Scientist: The starting design is a 70-residue minibinder against the carrier domain of nonribosomal peptide synthetase 1 from Ajellomyces capsulatus.

Target: EPQSERERQLAHLWKCLFGAEAEIDVQSNFFDLGGDSLMAMKLVAAARAENLLTSVADIFRHPTLAELAITLKHSD

Starting binder: SSDSEFLERMVRFIKKHPDKLREFMDRVIDDLSPSEVEELFDLLDEEAPEVADELEEIKEEYYEKLREQQ

The predicted pose of the binder on its target:
Amino acid sequence: EPQSERERQLAHLWKCLFGAEAEIDVQSNFFDLGGDSLMAMKLVAAARAENLLTSVADIFRHPTLAELAITLKHSD
Amino acid sequence: SSDSEFLERMVRFIKKHPDKLREFMDRVIDDLSPSEVEELFDLLDEEAPEVADELEEIKEEYYEKLREQQ
């Protein structure tokens, strides 16, 4: 339910970062897709623009889409 | 899987990009617990000697900040 919505939102952001051709599912790993610290910072900014809060540290802690989606918070 | 696994990922990033140590630490350090920060420092000391001088400056700043919070 809410985590499923967060997973869809996050998958959209990851496709924007990695390209529409990236094969992204809930078990995809940010760093296995070629993500690095710079892309992590871009993800934080892109999420913020969608009113979703995350951090570079959280991306390193929770590198799969499903794991990271659990940590997302909504900003006002 | 363990809490330290992500710290090892951070160390691997720094080993690939030693010139980005300061920028990286500025972005993560406030989101880590004190024990996680100390473990990260220890891992960098062991695995990334190329950043030792800059790391020492970062450590000094970190511990000074902690003392000021008391």

How does it sit?

Colleague: The structures and binding effects here all come from computation, not from experiment. On binder helix 1, Phe6, Arg9, Met10 and Phe13 cover a patch around target Phe60, whose backbone takes a hydrogen bond from Arg9. On helix 2, Phe24, Arg27 and Val28 extend the interface over target Met41, Val56 and Ala57. Binder Asp31 and Glu36 hold target Arg61, the latter through a salt bridge. Each design is built on and compared with the best so far, the incumbent.

Scientist: Binder Met10 lies against target Ala57 and Phe60. What does M10I do?

Colleague: Computed binding goes down. The binder cannot be placed reliably, so there are no new contacts to explain why.

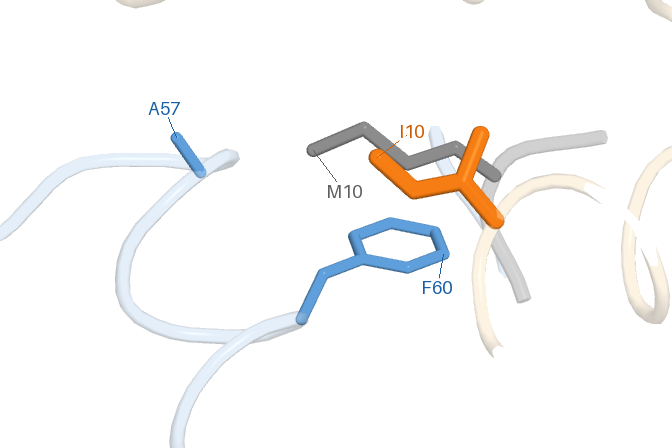
M10I is shown beside target Ala57 and Phe60, with the old side chain gray, the new one orange and target residues blue. In every panel, a dashed line is a polar contact in that particular model; some don't hold up in repeat predictions, and the text doesn't count them.

Scientist: What about F6Y, R27M and D31E together? Binder Phe6 touches target Arg61, Arg27 touches target Met41, and Asp31 has a backbone hydrogen bond to Arg61.

Colleague: The combination is predicted to weaken binding, so the starting design stays. Its placement is uncertain, and no single mutation can be blamed.

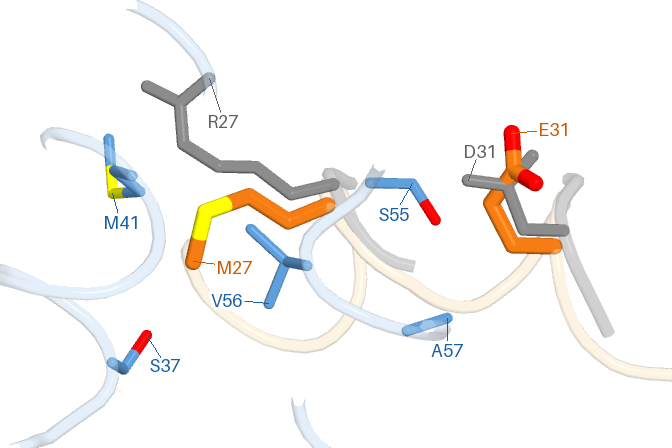
D31E and R27M appear with target Ser37, Met41, Ser55, Val56 and Ala57.

Scientist: And F13M, R27Y and E68A? Binder Phe13 meets target Ser37, Arg27 meets target Met41, and Glu68, on helix 4, has no lasting contact.

Colleague: Predicted binding is stronger, and this becomes the incumbent. Met13 reaches target Phe31, Asp36 and Phe60, while Tyr27 covers target Met41 and Val56. Ala68 stays off the interface, and binder Arg9 loses target Pro63. Broader nonpolar packing may help, though the mutations cannot be credited separately.

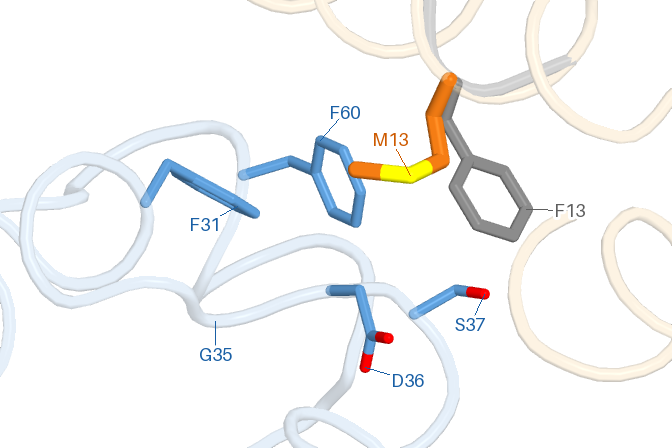
F13M appears with target Phe31, Gly35, Asp36, Ser37 and Phe60.

Scientist: Take M10F, F24A and Y27K. On the target, Met10 touches Ala57 and Phe60, Phe24 began against Ser37 and Phe60, and Tyr27 touches Met41 and Val56.

Colleague: Computed binding goes down sharply, with no dependable bound arrangement. Adding bulk at one site while removing neighbouring rings plausibly spoils the fit.

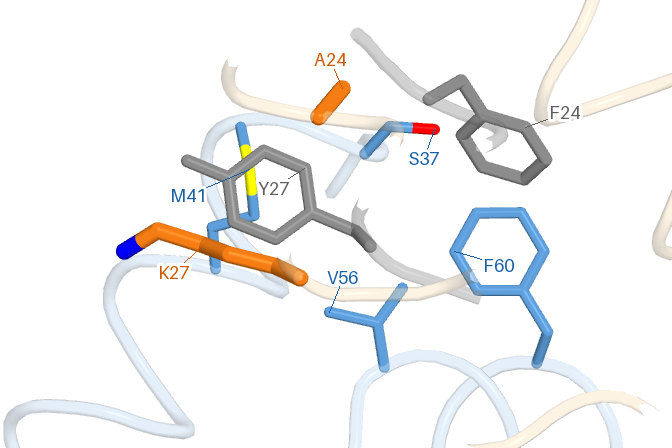
F24A and Y27K appear with target Ser37, Met41, Val56 and Phe60.

Scientist: How does M10I fare in this incumbent, where Met10 still meets target Ala57 and Phe60?

Colleague: It is predicted to impair binding. Ile10 keeps Phe60 but loses Ala57, perhaps because the shorter, branched side chain cannot span both.

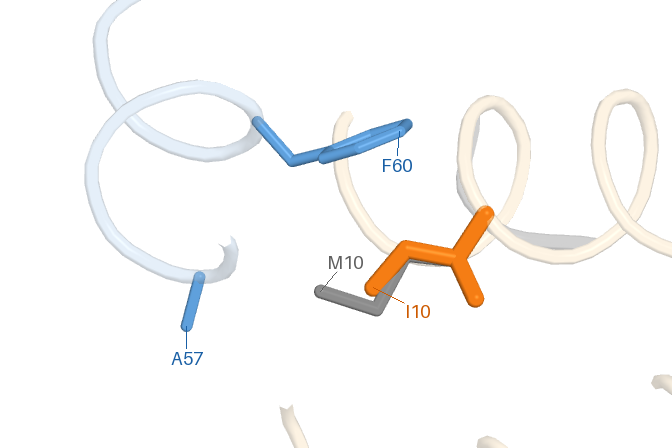
M10I appears with target Ala57 and Phe60.

Scientist: Binder Met13 rests against target Phe31, Asp36 and Phe60. What happens with M13Q?

Colleague: Computed binding goes up greatly, giving a new incumbent. Gln13 keeps those neighbours, touches target Ser37 and hydrogen-bonds to its backbone. Binder His17 also gains target Leu38. Glutamine has roughly methionine's reach but ends in an amide, so it probably preserves the packing while satisfying a polar backbone group.

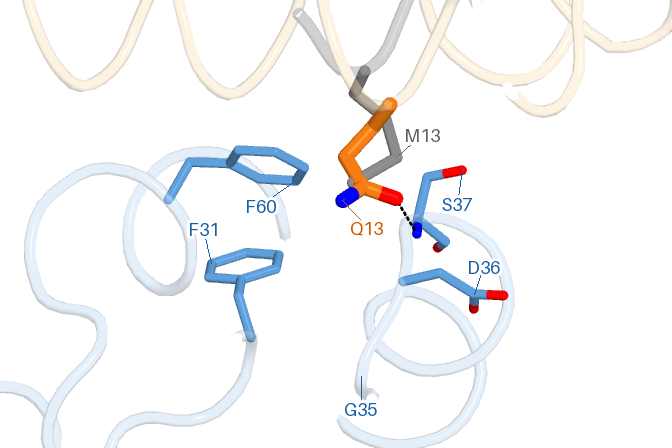
M13Q appears with target Phe31, Gly35, Asp36, Ser37 and Phe60.

Scientist: Binder Phe24 now contacts target Ser37, Met41, Val56 and Phe60. What about F24L?

Colleague: Predicted binding is weaker. Leu24 loses Met41 and Val56, and binder His17 leaves target Leu38, although binder Val28 gains target Ala57. Leucine seems too small to fill the ring's space.

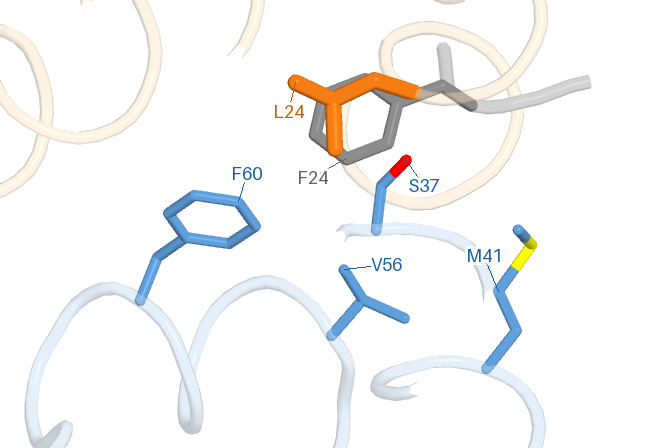
F24L appears with target Ser37, Met41, Val56 and Phe60.

Scientist: With Gln13 in place, binder Met10 still touches target Ala57 and Phe60. What does M10I do here?

Colleague: It is predicted to be damaging. The Ala57 contact disappears again, binder His17 loses target Leu38, and binder Phe24 loses target Met41. Methionine's flexible reach appears useful across these backgrounds.

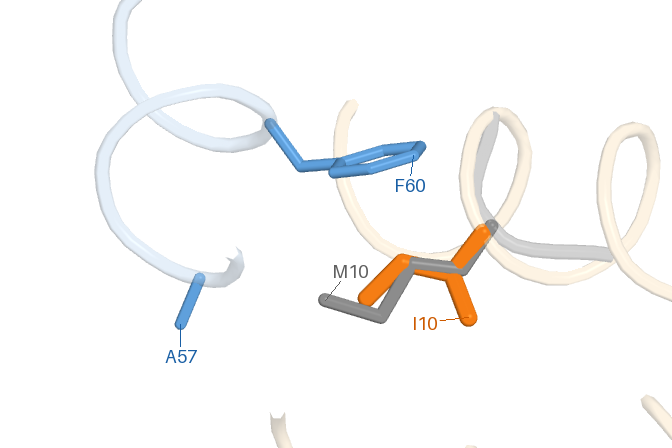
M10I appears beside target Ala57 and Phe60.

Scientist: Binder Asp53, on helix 4, has no persistent target contact. And D53E?

Colleague: It is predicted to be tolerated, with essentially no change, so the incumbent stays. Glu53 also sits away from the target and keeps the same charge, which likely explains it.

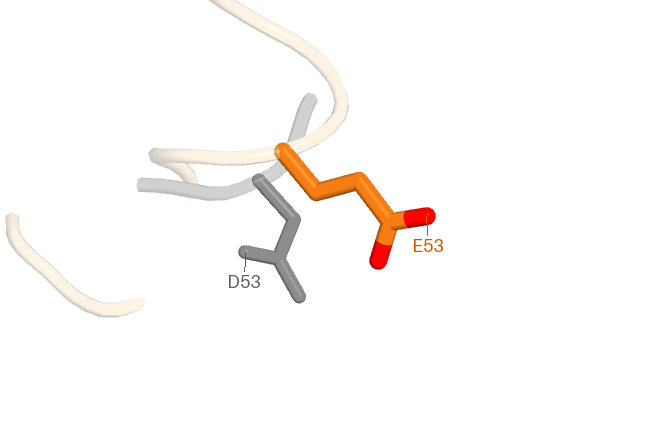
D53E is shown with no target residue near enough to draw.

Scientist: Back on helix 1, Phe6 lies against target Phe60 and Arg61. What follows from F6L?

Colleague: Predicted binding is much weaker. Leu6 touches the same residues, so its partners alone do not explain the drop. A broad ring may cover the target's phenyl and guanidinium groups better.

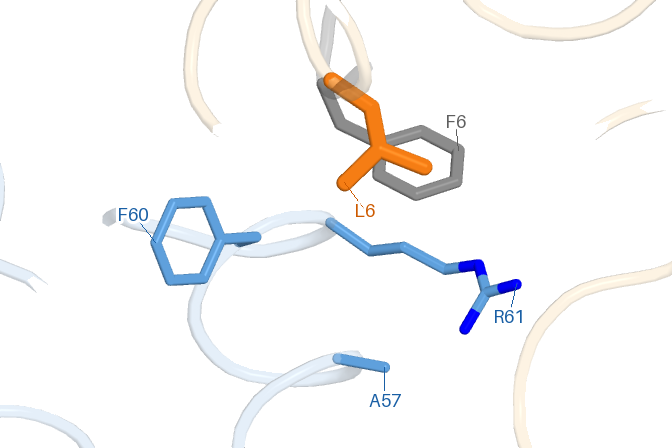
F6L appears with target Ala57, Phe60 and Arg61.

Scientist: What about Y27A, where the binder's tyrosine covers target Met41 and Val56?

Colleague: Computed binding is about unchanged, and the incumbent keeps Tyr27. Ala27 retains Val56 and gives up Met41, suggesting that the ring contributes little in this background.

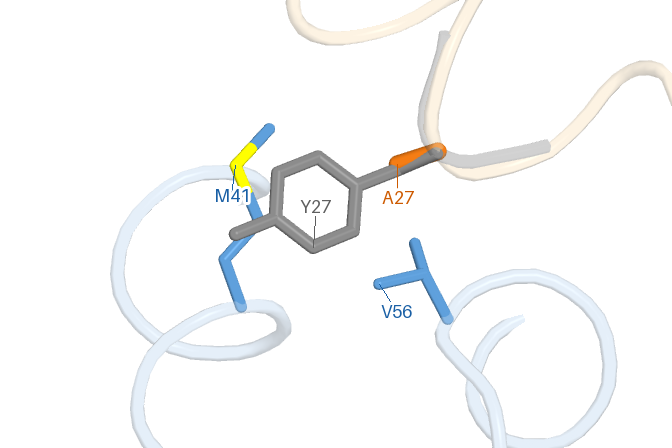
Y27A appears with target Met41 and Val56.

Scientist: Leu32, in a binder loop, only grazes target Arg61. What does L32W do?

Colleague: It is predicted to weaken binding severely, and no trustworthy placement emerges. Tryptophan might crowd the loop or disturb the binder's own packing, but that is conjecture.

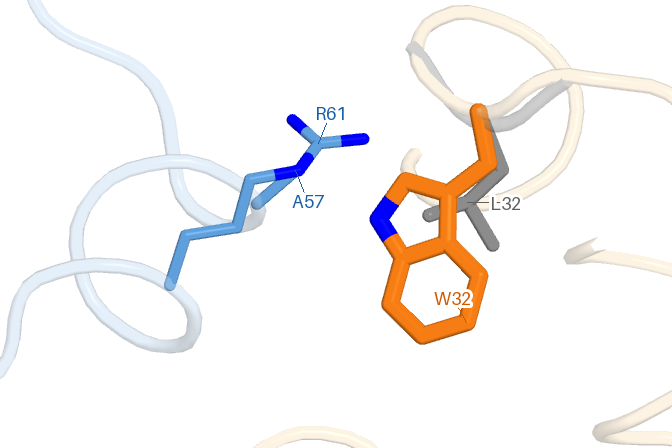
L32W is laid onto the earlier design's pose, beside target Ala57 and Arg61.

Scientist: Glu23, on binder helix 2, leans on target Met41. How does E23I fare?

Colleague: It is predicted to improve binding and is carried forward. Ile23 touches the same methionine, while binder His17 loses target Leu38. A hydrocarbon side chain probably suits nonpolar Met41 better than a charged carboxylate does.

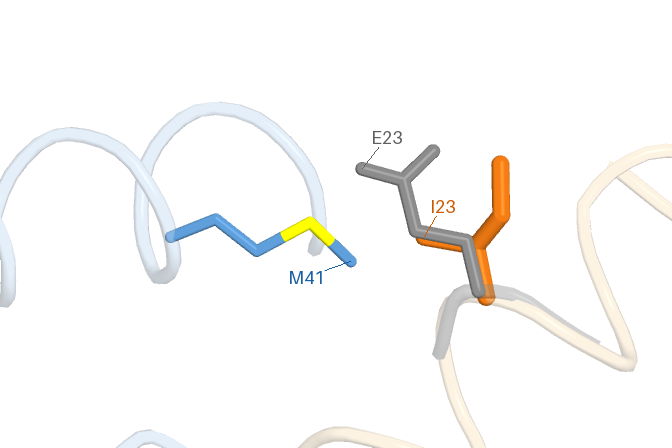
E23I appears with target Met41.

Scientist: And F6M, with binder Phe6 still against target Phe60 and Arg61?

Colleague: Computed binding goes down. Met6 keeps both partners, and binder Asp31 even gains target Ala57. As with leucine, the likely lesson is that a nonpolar chain does not replace the flat aromatic face.

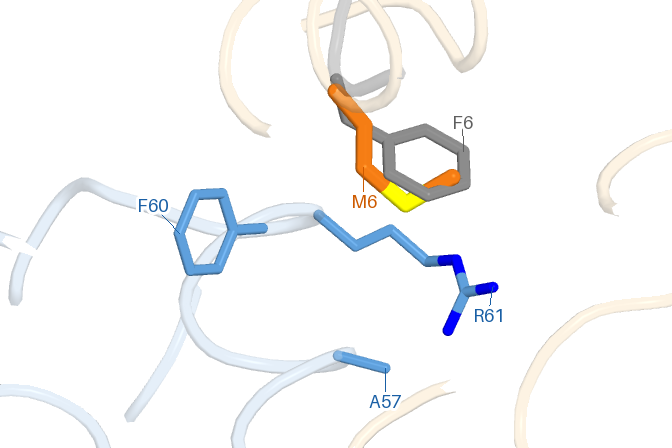
F6M appears with target Ala57, Phe60 and Arg61.

Scientist: Consider Q13M, F24L and Y27Q. Gln13 touches target Asp36 and Phe60 and bonds to the Ser37 backbone. Phe24 meets target Ser37, Met41 and Phe60, and Tyr27 meets target Met41 and Val56.

Colleague: Together they are predicted to be very damaging. Met13 gains target Phe31 but lacks the hydrogen bond, Leu24 loses Met41, and Gln27 keeps both neighbours. Target Ala57 trades binder Met10 for Val28. The lost bond and smaller residue at 24 fit the earlier single mutations, though their shares here are unknown.

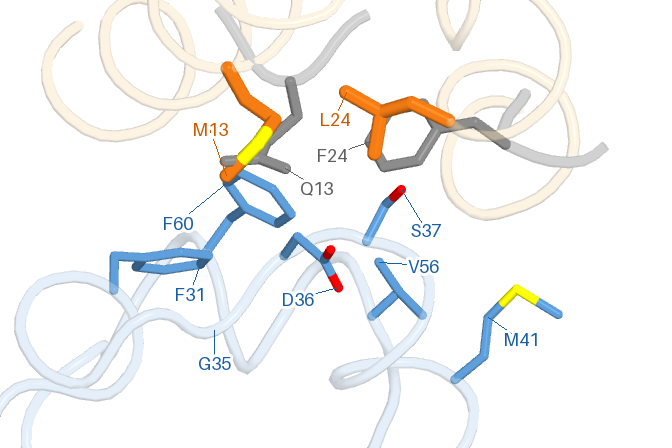
Q13M and F24L appear with target Phe31, Gly35, Asp36, Ser37, Met41, Val56 and Phe60.

Scientist: What about F24H alone, replacing the ring that touches target Ser37, Met41 and Phe60?

Colleague: Predicted binding is far weaker. His24 hydrogen-bonds to Ser37 and keeps Phe60, but loses Met41. The bond probably cannot repay the cost of putting a smaller, polar ring in a largely nonpolar site.

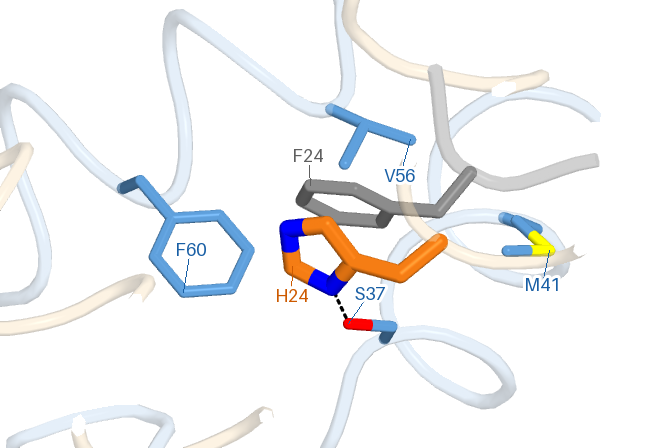
F24H appears with target Ser37, Met41, Val56 and Phe60.

Scientist: How does L32D fare, at the loop leucine that just brushes target Arg61?

Colleague: Computed binding goes down steeply. Binder Asp32 and Asp3 both form salt bridges with Arg61, but Asp31 loses its backbone hydrogen bond to it. Binder Met10 also loses target Ala57, and Val28 loses target Val56. The new charge pairs seem to come at the expense of the surrounding fit.

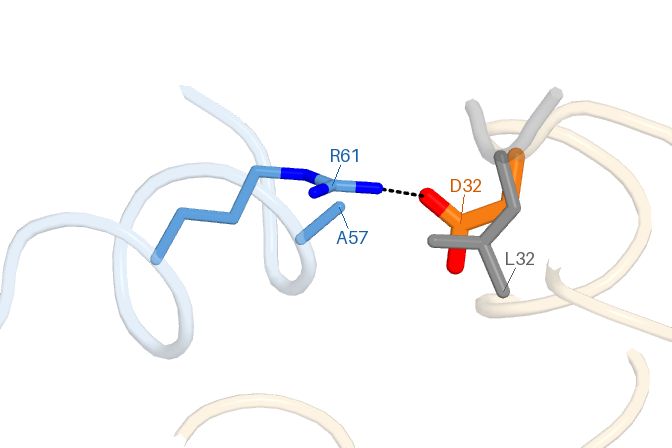
L32D appears with target Ala57 and Arg61.

Scientist: Lys20, on binder helix 2, makes no sustained contact with the target. What does K20R do?

Colleague: It is predicted to strengthen binding, and this design becomes the incumbent. Arg20 forms a salt bridge with target Asp36, hydrogen-bonds to Ser37 and rests against Leu38. Its longer reach and broad guanidinium group probably engage partners that lysine cannot hold.

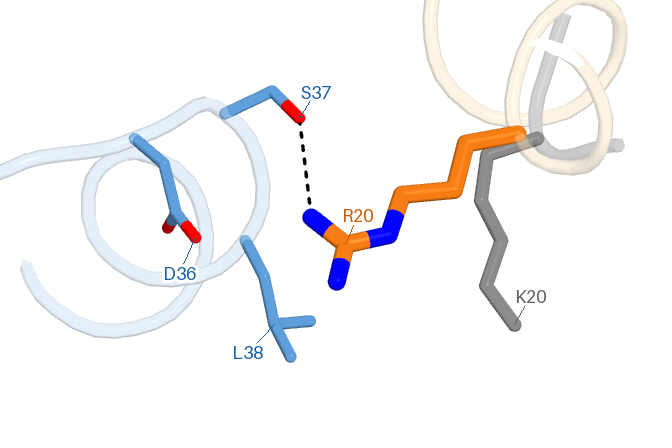
K20R appears with target Asp36, Ser37 and Leu38.

Scientist: Which design is best overall?

Colleague: That incumbent, which carries F13Q, K20R, E23I, R27Y and E68A. Its predicted binding is far stronger than the starting design's, and its interface is modelled with confidence.

Final binder: SSDSEFLERMVRQIKKHPDRLRIFMDYVIDDLSPSEVEELFDLLDEEAPEVADELEEIKEEYYEKLRAQQ

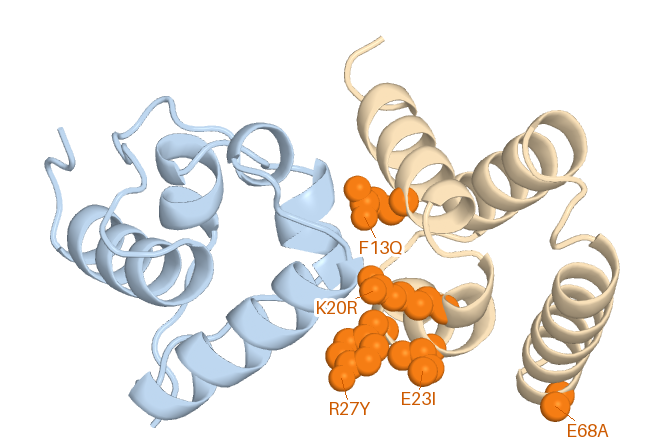
The final complex shows the target pale blue and the binder pale orange, with side chains that differ from the start as orange spheres.

Scientist: So what does this target want from a binder?

Colleague: The predictions favor a nonpolar face over target Met41, Val56, Ala57 and Phe60. On the binder, that means phenylalanine at 6 and 24, flexible methionine at 10, and a hydrophobic residue such as isoleucine at 23. Around target Asp36 and Ser37, they favor long polar side chains: glutamine at 13 for the backbone hydrogen bond, and arginine at 20 for the salt bridge. Binder Arg9, Val28, Asp31 and Glu36 complete the interface, though no design isolates their contributions. Position 27 tolerates alanine, and distant position 53 accepts either acid.

They disfavor replacing the rings at 6 or 24 with nonaromatic chains, putting histidine at 24 or isoleucine at 10, and swapping binder Leu32 for something bulky or acidic. An added hydrogen bond or salt bridge appears to help when the neighbouring packing survives.